The starting design was an 89-residue minibinder that rested two of its helices against a helical surface of the target, a DUF4439 domain-containing protein from Micrococcales.

Target sequence: MHLPRYLAMLVDTERALADAYVAMSAGHRADADVTFTCASFARQATAHAAELAATVEDRYPSTGDGPDRLRPAPFTTTRTGAVGLLRDLAELHQLAVFAETTWELVEQVGYGLRDRELIAIASRRSTGLGVQVAWMRTRMKAEAAQALLVAT

Starting design: MSDEEKDEEFREALRHFIRQLDEAAENKGDPALYDMYVRIIRGSLEDLIDSTSDPEQRARLDEILDLVRQPGFDPEEAKRLIEEVLADA

This is the structural model for those sequences.
Amino acid sequence: MHLPRYLAMLVDTERALADAYVAMSAGHRADADVTFTCASFARQATAHAAELAATVEDRYPSTGDGPDRLRPAPFTTTRTGAVGLLRDLAELHQLAVFAETTWELVEQVGYGLRDRELIAIASRRSTGLGVQVAWMRTRMKAEAAQALLVAT
Amino acid sequence: MSDEEKDEEFREALRHFIRQLDEAAENKGDPALYDMYVRIIRGSLEDLIDSTSDPEQRARLDEILDLVRQPGFDPEEAKRLIEEVLADA
């Protein structure tokens, strides 16, 4: 069964997402909406990762080193200017979509296992990530003209 | 963080909520985008309340959160209430 390793990967992904949101909030101070919204998303991802880690270890303990250690590179610095913001949002969006999709897969596995708690966790988090993904897409579209036509 | 820096961050957060409410109102014709902005506003307002120590400010923000949680709440009413908190901040 690969499920425990996949869930461990998801915990790591949620932590990477939280770190990326913190970096976005700290690095894009000229964009108050990005700063404020990403700070909120960071707190949500951090709280979810902590809840998930506790639940996953209890229900689906990983028995050692995960051989599929997919560790997204830490999002430690941000780019500058409008193009930099657009690029950072695009990378953040890719990570958030990966997480959202993976939770949708876990939800399907939960139905196969008849694990109501896993289904509820996966469904709730994928829905929350869907809101964050939608925001990032909308914000990239709002930045597009400034970044691609006006900025030098 | 000094008290003055915390006060300035609080005021900036309130200004941001006003902008988000304007964006929500501008997107009432797109239910998916409207719902997205409303859910983001609720989450961010909960975070601000958690970080607010002044009991009067906290109570006023709680009232605004209760309003935004109601189905069909009026974004302009929420905006006016936030503007009142900002004016006193």

On the binder's first helix, A13, H16 and F17 gathered around target F36, and H16 also met target D33. The second helix laid M36 against target A134 and W135, R39 against target V131, and I40 against target F41, V131 and W135. Farther along, binder S44 touched target F36, while binder D47 formed a hydrogen bond to target S40 and a salt bridge with target R43. The structures, and the outcomes judged at their interfaces, were all computed rather than measured.

The first design changed M to I at binder position 36, and predicted engagement of the target fell far below that of the start. Methionine had lain against target A134 and W135, whereas the isoleucine variant could not be placed reliably. Both residues are hydrophobic, so shape was the likelier cause: isoleucine branches next to the backbone and lacks methionine's flexible reach. The start remained the working design.

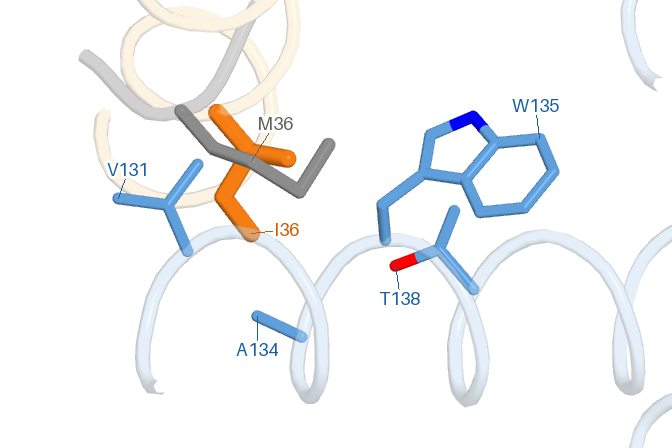
M to I at binder position 36, with the old side chain in gray, the new one in orange, and target V131, A134, W135 and T138 in blue. Each close-up shows one of several predicted models, with close polar atoms joined by dashes; the text goes by what most predictions agree on, which may be fewer bonds.

After Y to F at position 37, the binder was predicted to bind much more loosely. This second-helix tyrosine had only grazed target T138, yet removing its hydroxyl left no dependable bound arrangement. So faint a contact did not explain so large a loss, and tyrosine stayed.

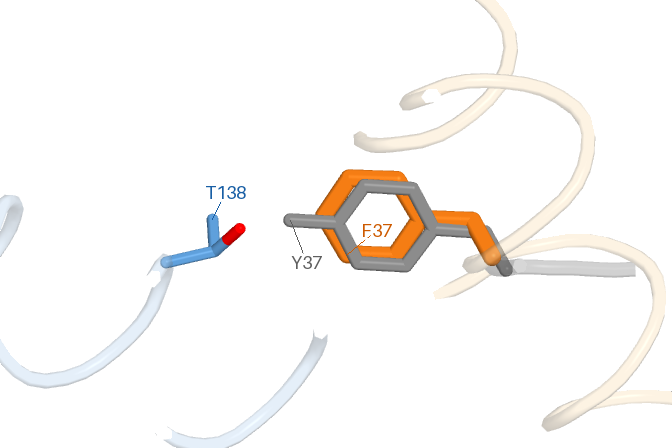
Y to F at binder position 37, beside target T138.

Computationally, the binder carrying F to I at position 17 bound more favorably than the working design. Isoleucine kept the contact with target F36, and neighboring binder H16 gained one with target A32. The smaller side chain may have let the first helix settle more comfortably around the target's ring. This became the working design.

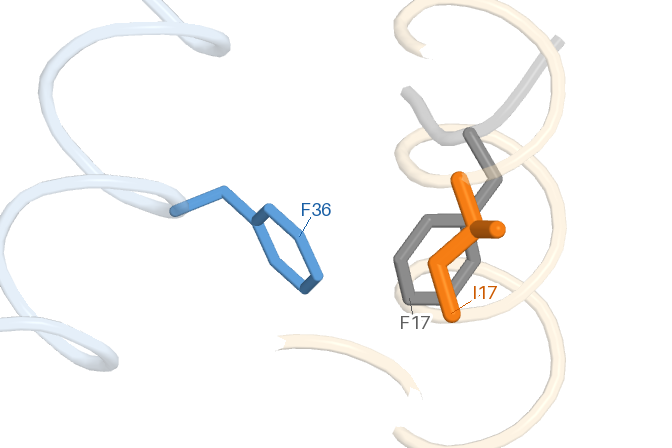
F to I at binder position 17, beside target F36.

With S to E at position 51, the predicted association was on par with the working design. Serine, on the second helix, had made no lasting contact, while glutamate formed a salt bridge with target R43. That arginine already had a partner in binder D47, and an exposed ion pair often barely repays the cost of displacing water. The substitution was not kept.

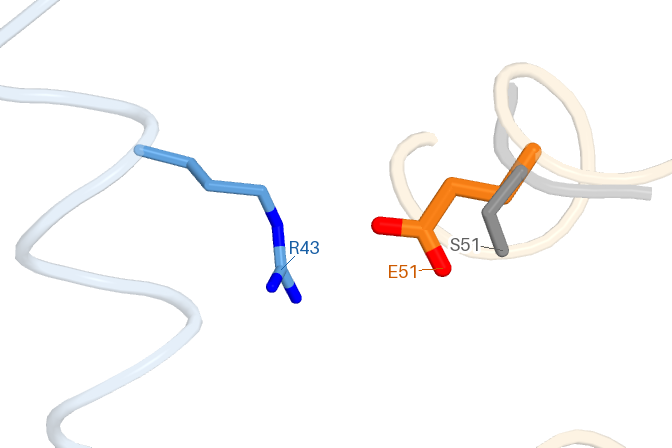
S to E at binder position 51, with target R43.

Changing H to W at position 16 sharply reduced predicted engagement. Histidine had fitted against target A32 and F36, but with tryptophan the binder's placement became uncertain. The double ring was probably too large for this spot on the first helix, and histidine was retained.

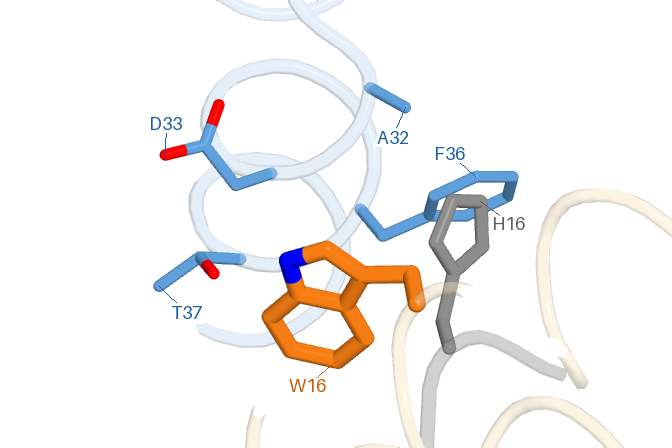
H to W at binder position 16, with target A32, D33, F36 and T37.

After D to R at position 7, the binder was expected to bind much as before. Neither side chain, early in the first helix, held any steady contact with the target, which plausibly explained why even a charge reversal mattered so little. The working design was unchanged.

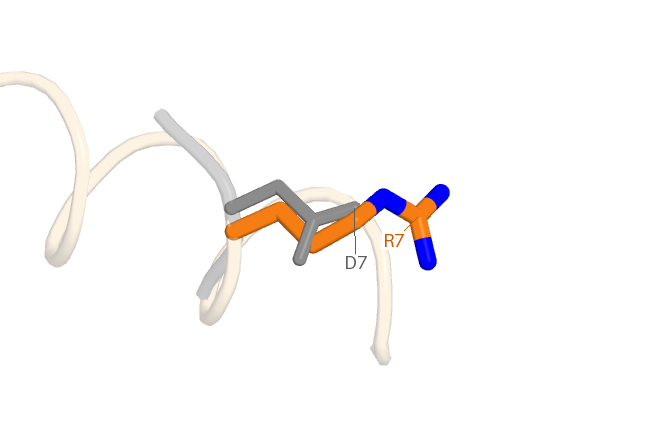
D to R at binder position 7, with no target residue near enough to be drawn.

The design with M to F at position 36 was computed to bind far less favorably than the working design. The contacts with target A134 and W135 gave way to a complex with no trustworthy geometry. An aromatic ring can pair well with tryptophan, but here rigid phenylalanine, like isoleucine, apparently could not follow methionine's path. Methionine stayed.

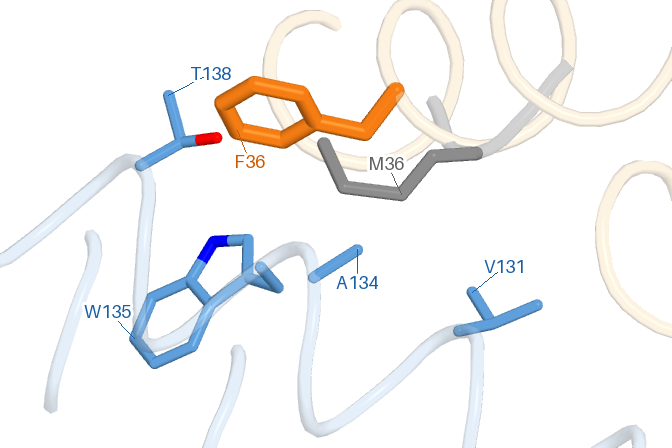
M to F at binder position 36, with target V131, A134, W135 and T138.

For Y to S at position 37, the predicted association was disfavored, and the substitution was dropped. The light touch on target T138 disappeared, as did the contact between binder I17 and target F36. Tyrosine may have helped to hold the binder's helices in register, although the contacts did not show why serine cost less than the more conservative phenylalanine.

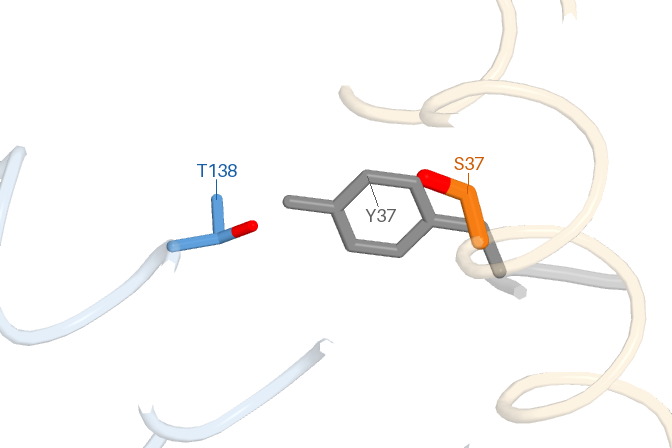
Y to S at binder position 37, beside target T138.

Substituting I to W at position 17 reduced predicted engagement relative to the working design. Isoleucine had rested on target F36, whereas tryptophan only brushed target F36, T37 and S40. Binder H16 shifted from target A32 to D33, and binder S44 and D47 lost their packing on target F36 and S40, respectively. New contacts from binder E12 to target F36 and binder M36 to target T138 did not compensate. Isoleucine had now outperformed both aromatic residues, suggesting that bulk here disturbed the seating of the helices, and it was kept.

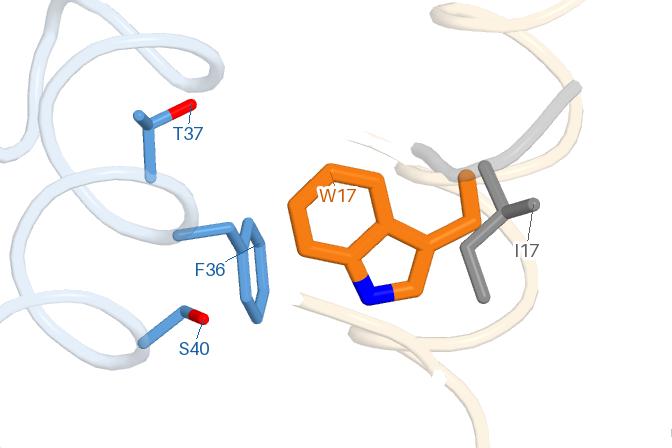
I to W at binder position 17, with target F36, T37 and S40.

After L to I at position 33, predicted binding was about the same. Leucine had leaned on target T138 from the second helix, and isoleucine scarcely reached it. Binder M36 picked up that threonine, perhaps offsetting the retreat, while binder D47 ceased to pack against target S40. Leucine remained in the working design.

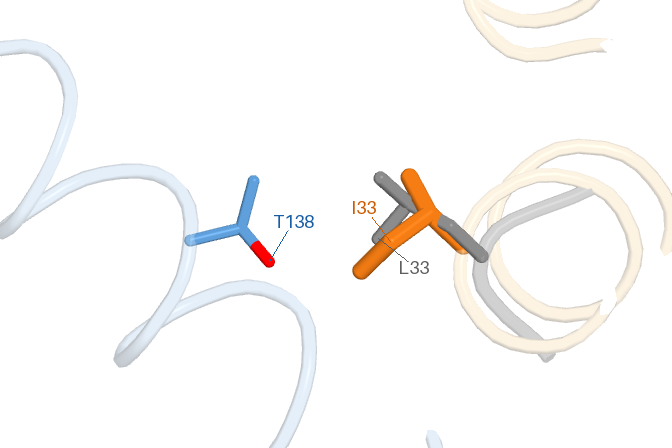
L to I at binder position 33, beside target T138.

In the computed comparison, the binder with S to N at position 44 bound less favorably than the working design. Asparagine preserved the contact with target F36 and added a hydrogen bond to target S40, but binder D47 lost its packing on that same serine. The new bond may have come at the price of crowding a neighbor one turn away, and the substitution was set aside.

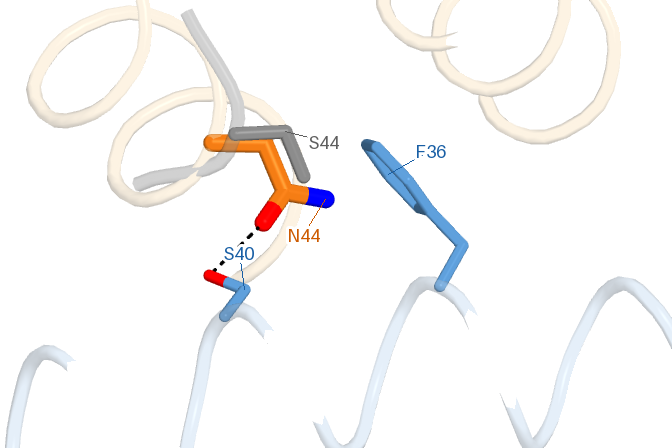
S to N at binder position 44, with target F36 and S40.

With E to K at position 23, the predicted association was favored over the working design. Neither residue at this first-helix position made a persistent contact with the target. Elsewhere, binder E12 came onto target F36, while binder H16, I17 and I40 lost touch with target A32, F36 and V131, respectively. These shifts did not account for the gain, though a change in the acidic binder's charge balance may have contributed. The new working design carried both I17 and K23.

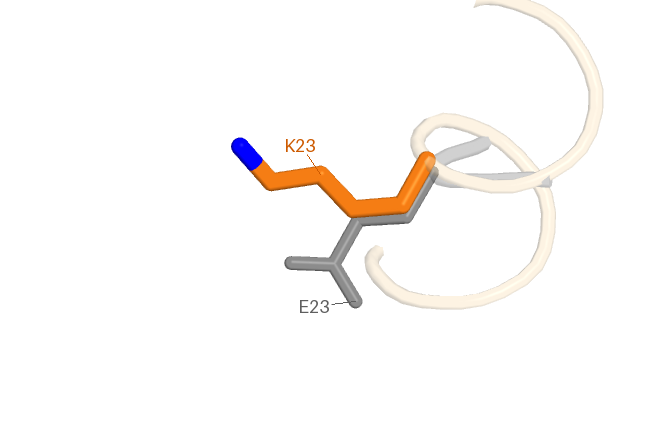
E to K at binder position 23, with no target residue near enough to be drawn.

Changing I to R at position 40 greatly reduced predicted engagement. Isoleucine had nestled against target F41 and W135, and the arginine variant found no convincing position on the target. A long, charged side chain was probably too costly to bury in this hydrophobic patch, so isoleucine stayed.

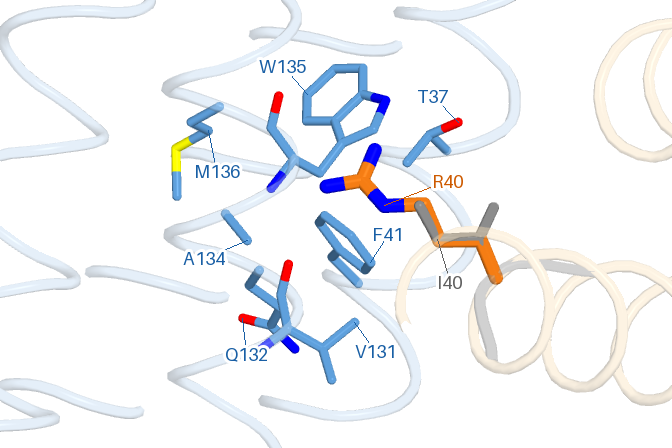
I to R at binder position 40, laid onto the earlier design's pose, with target residues including T37, F41, V131 and W135.

After H to L at position 16, the binder was predicted to bind about as well as before. Histidine had by now contacted only target F36, and leucine reached both F36 and A32. Binder I17 and S44 returned to target F36 as binder E12 left it, and binder I40 regained target V131. Given the tryptophan result, size seemed to matter more here than polarity. Histidine was retained.

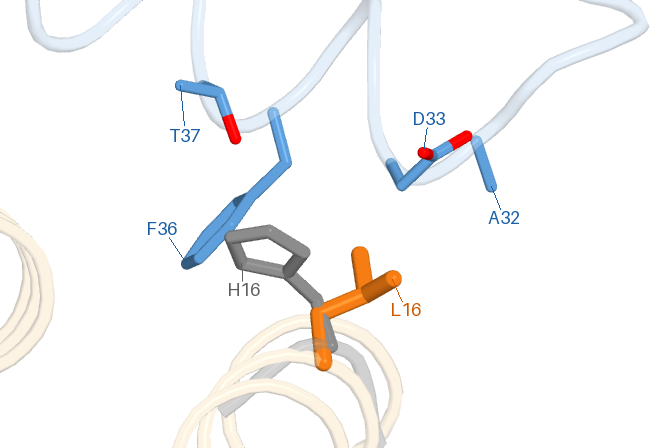
H to L at binder position 16, with target A32, D33, F36 and T37.

Computationally, the binder carrying A to D at position 13 bound far less favorably than the working design. Aspartate still lay against target F36, and the surrounding contacts shifted just as they had in the harmless leucine design. The likely fault was therefore chemical: a carboxylate pressed against a nonpolar ring gives up water without gaining a partner. Alanine stayed.

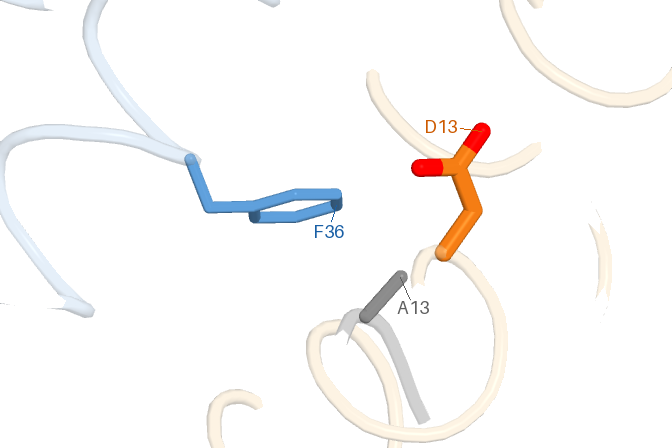
A to D at binder position 13, beside target F36.

For the design combining E to A at position 12 with D to I at position 50, the predicted association was favored over the working design. Alanine kept the first helix's contact with target F36 while removing a charge beside the ring. On the second helix, isoleucine lay against target R43, where aspartate had made no steady contact. Binder E9 gained a salt bridge with target R29 and a contact with F36, and binder G43 gained a backbone hydrogen bond to target R43, although binder D47 lost a hydrogen bond to target S40. Nonpolar packing may have helped at either site, but neither substitution was tested alone. Both were carried forward.

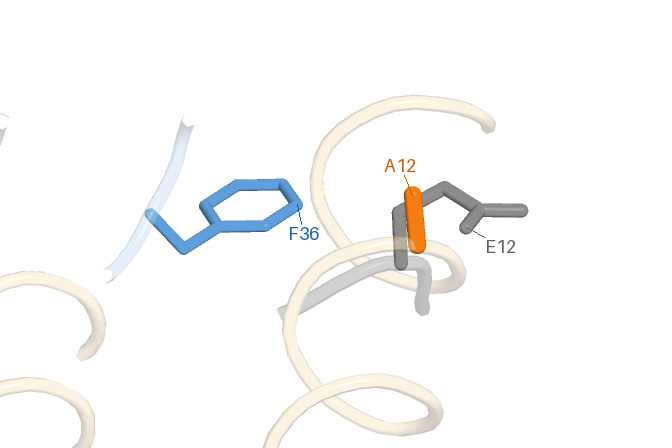
E to A at binder position 12, beside target F36.

Pairing A to F at position 12 with G to Q at position 43 left predicted engagement far below that of the working design. Alanine had touched target F36, and glycine, on the second helix, had made backbone hydrogen bonds to target S40 and R43. With both enlarged, no reliable complex emerged. Either side chain could have obstructed a close approach, and neither was kept.

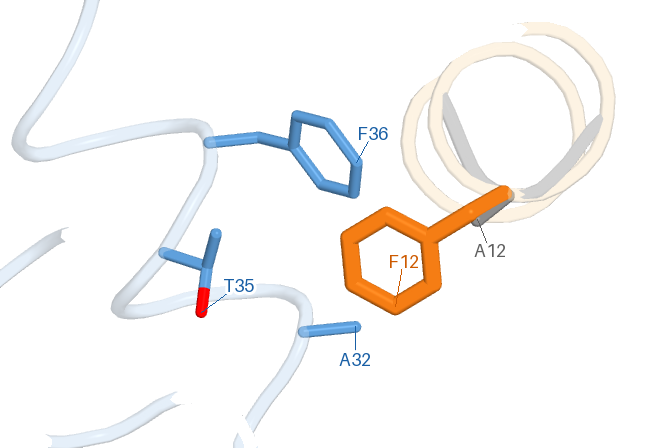
A to F at binder position 12, laid onto the earlier design's pose, with target A32, T35 and F36.

After M to Y at position 36, the binder was predicted to bind much more loosely. Methionine had spanned target A134, W135 and T138, while the tyrosine variant had no well-defined placement and was discarded. As with isoleucine and phenylalanine, the result suggested a site suited to a slender, flexible side chain.

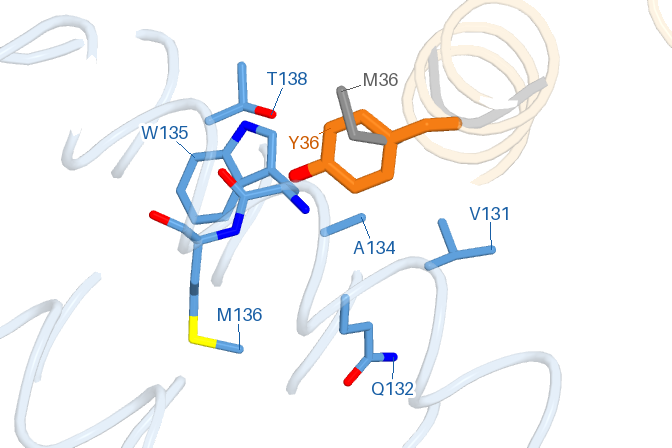
M to Y at binder position 36, laid onto the earlier design's pose, with target residues including V131, A134, W135 and T138.

The best design overall combined E to A at position 12, F to I at position 17, E to K at position 23 and D to I at position 50. It was predicted to bind far better than the start, through a confidently modelled interface.

Final design: MSDEEKDEEFRAALRHIIRQLDKAAENKGDPALYDMYVRIIRGSLEDLIISTSDPEQRARLDEILDLVRQPGFDPEEAKRLIEEVLADA

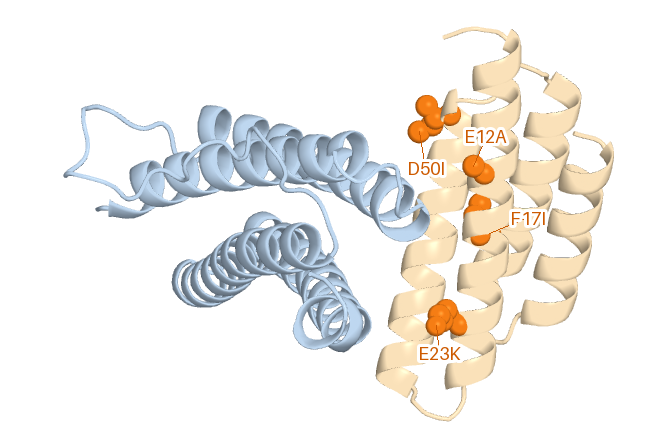
The whole final complex, with the target in pale blue, the binder in pale orange and the side chains that differ from the start as orange spheres.

The predictions favored a binder that fitted two hydrophobic features closely. Around target F36, they favored compact side chains: alanine at binder positions 12 and 13, histidine or leucine at 16, and isoleucine over an aromatic residue at 17, even though I17 made no steady contact in the final complex. Around target W135 and F41, they favored methionine at binder position 36 and isoleucine at 40, with tyrosine kept at 37. At the margins, binder E9 paired with R29 in a target loop, and binder E46, D47 and I50 surrounded target R43, where glycine at binder position 43 allowed backbone hydrogen bonding. Lysine was preferred to glutamate at binder position 23 without touching the target.

The predictions disfavored aspartate at binder position 13, arginine at 40, tryptophan at 16 or 17, branched or aromatic residues at 36, and enlarging 12 and 43 together. An added salt bridge from position 51 brought no predicted gain and an added hydrogen bond from position 44 came with a loss, so new polar contacts appeared to count for less than preserving the close nonpolar fit.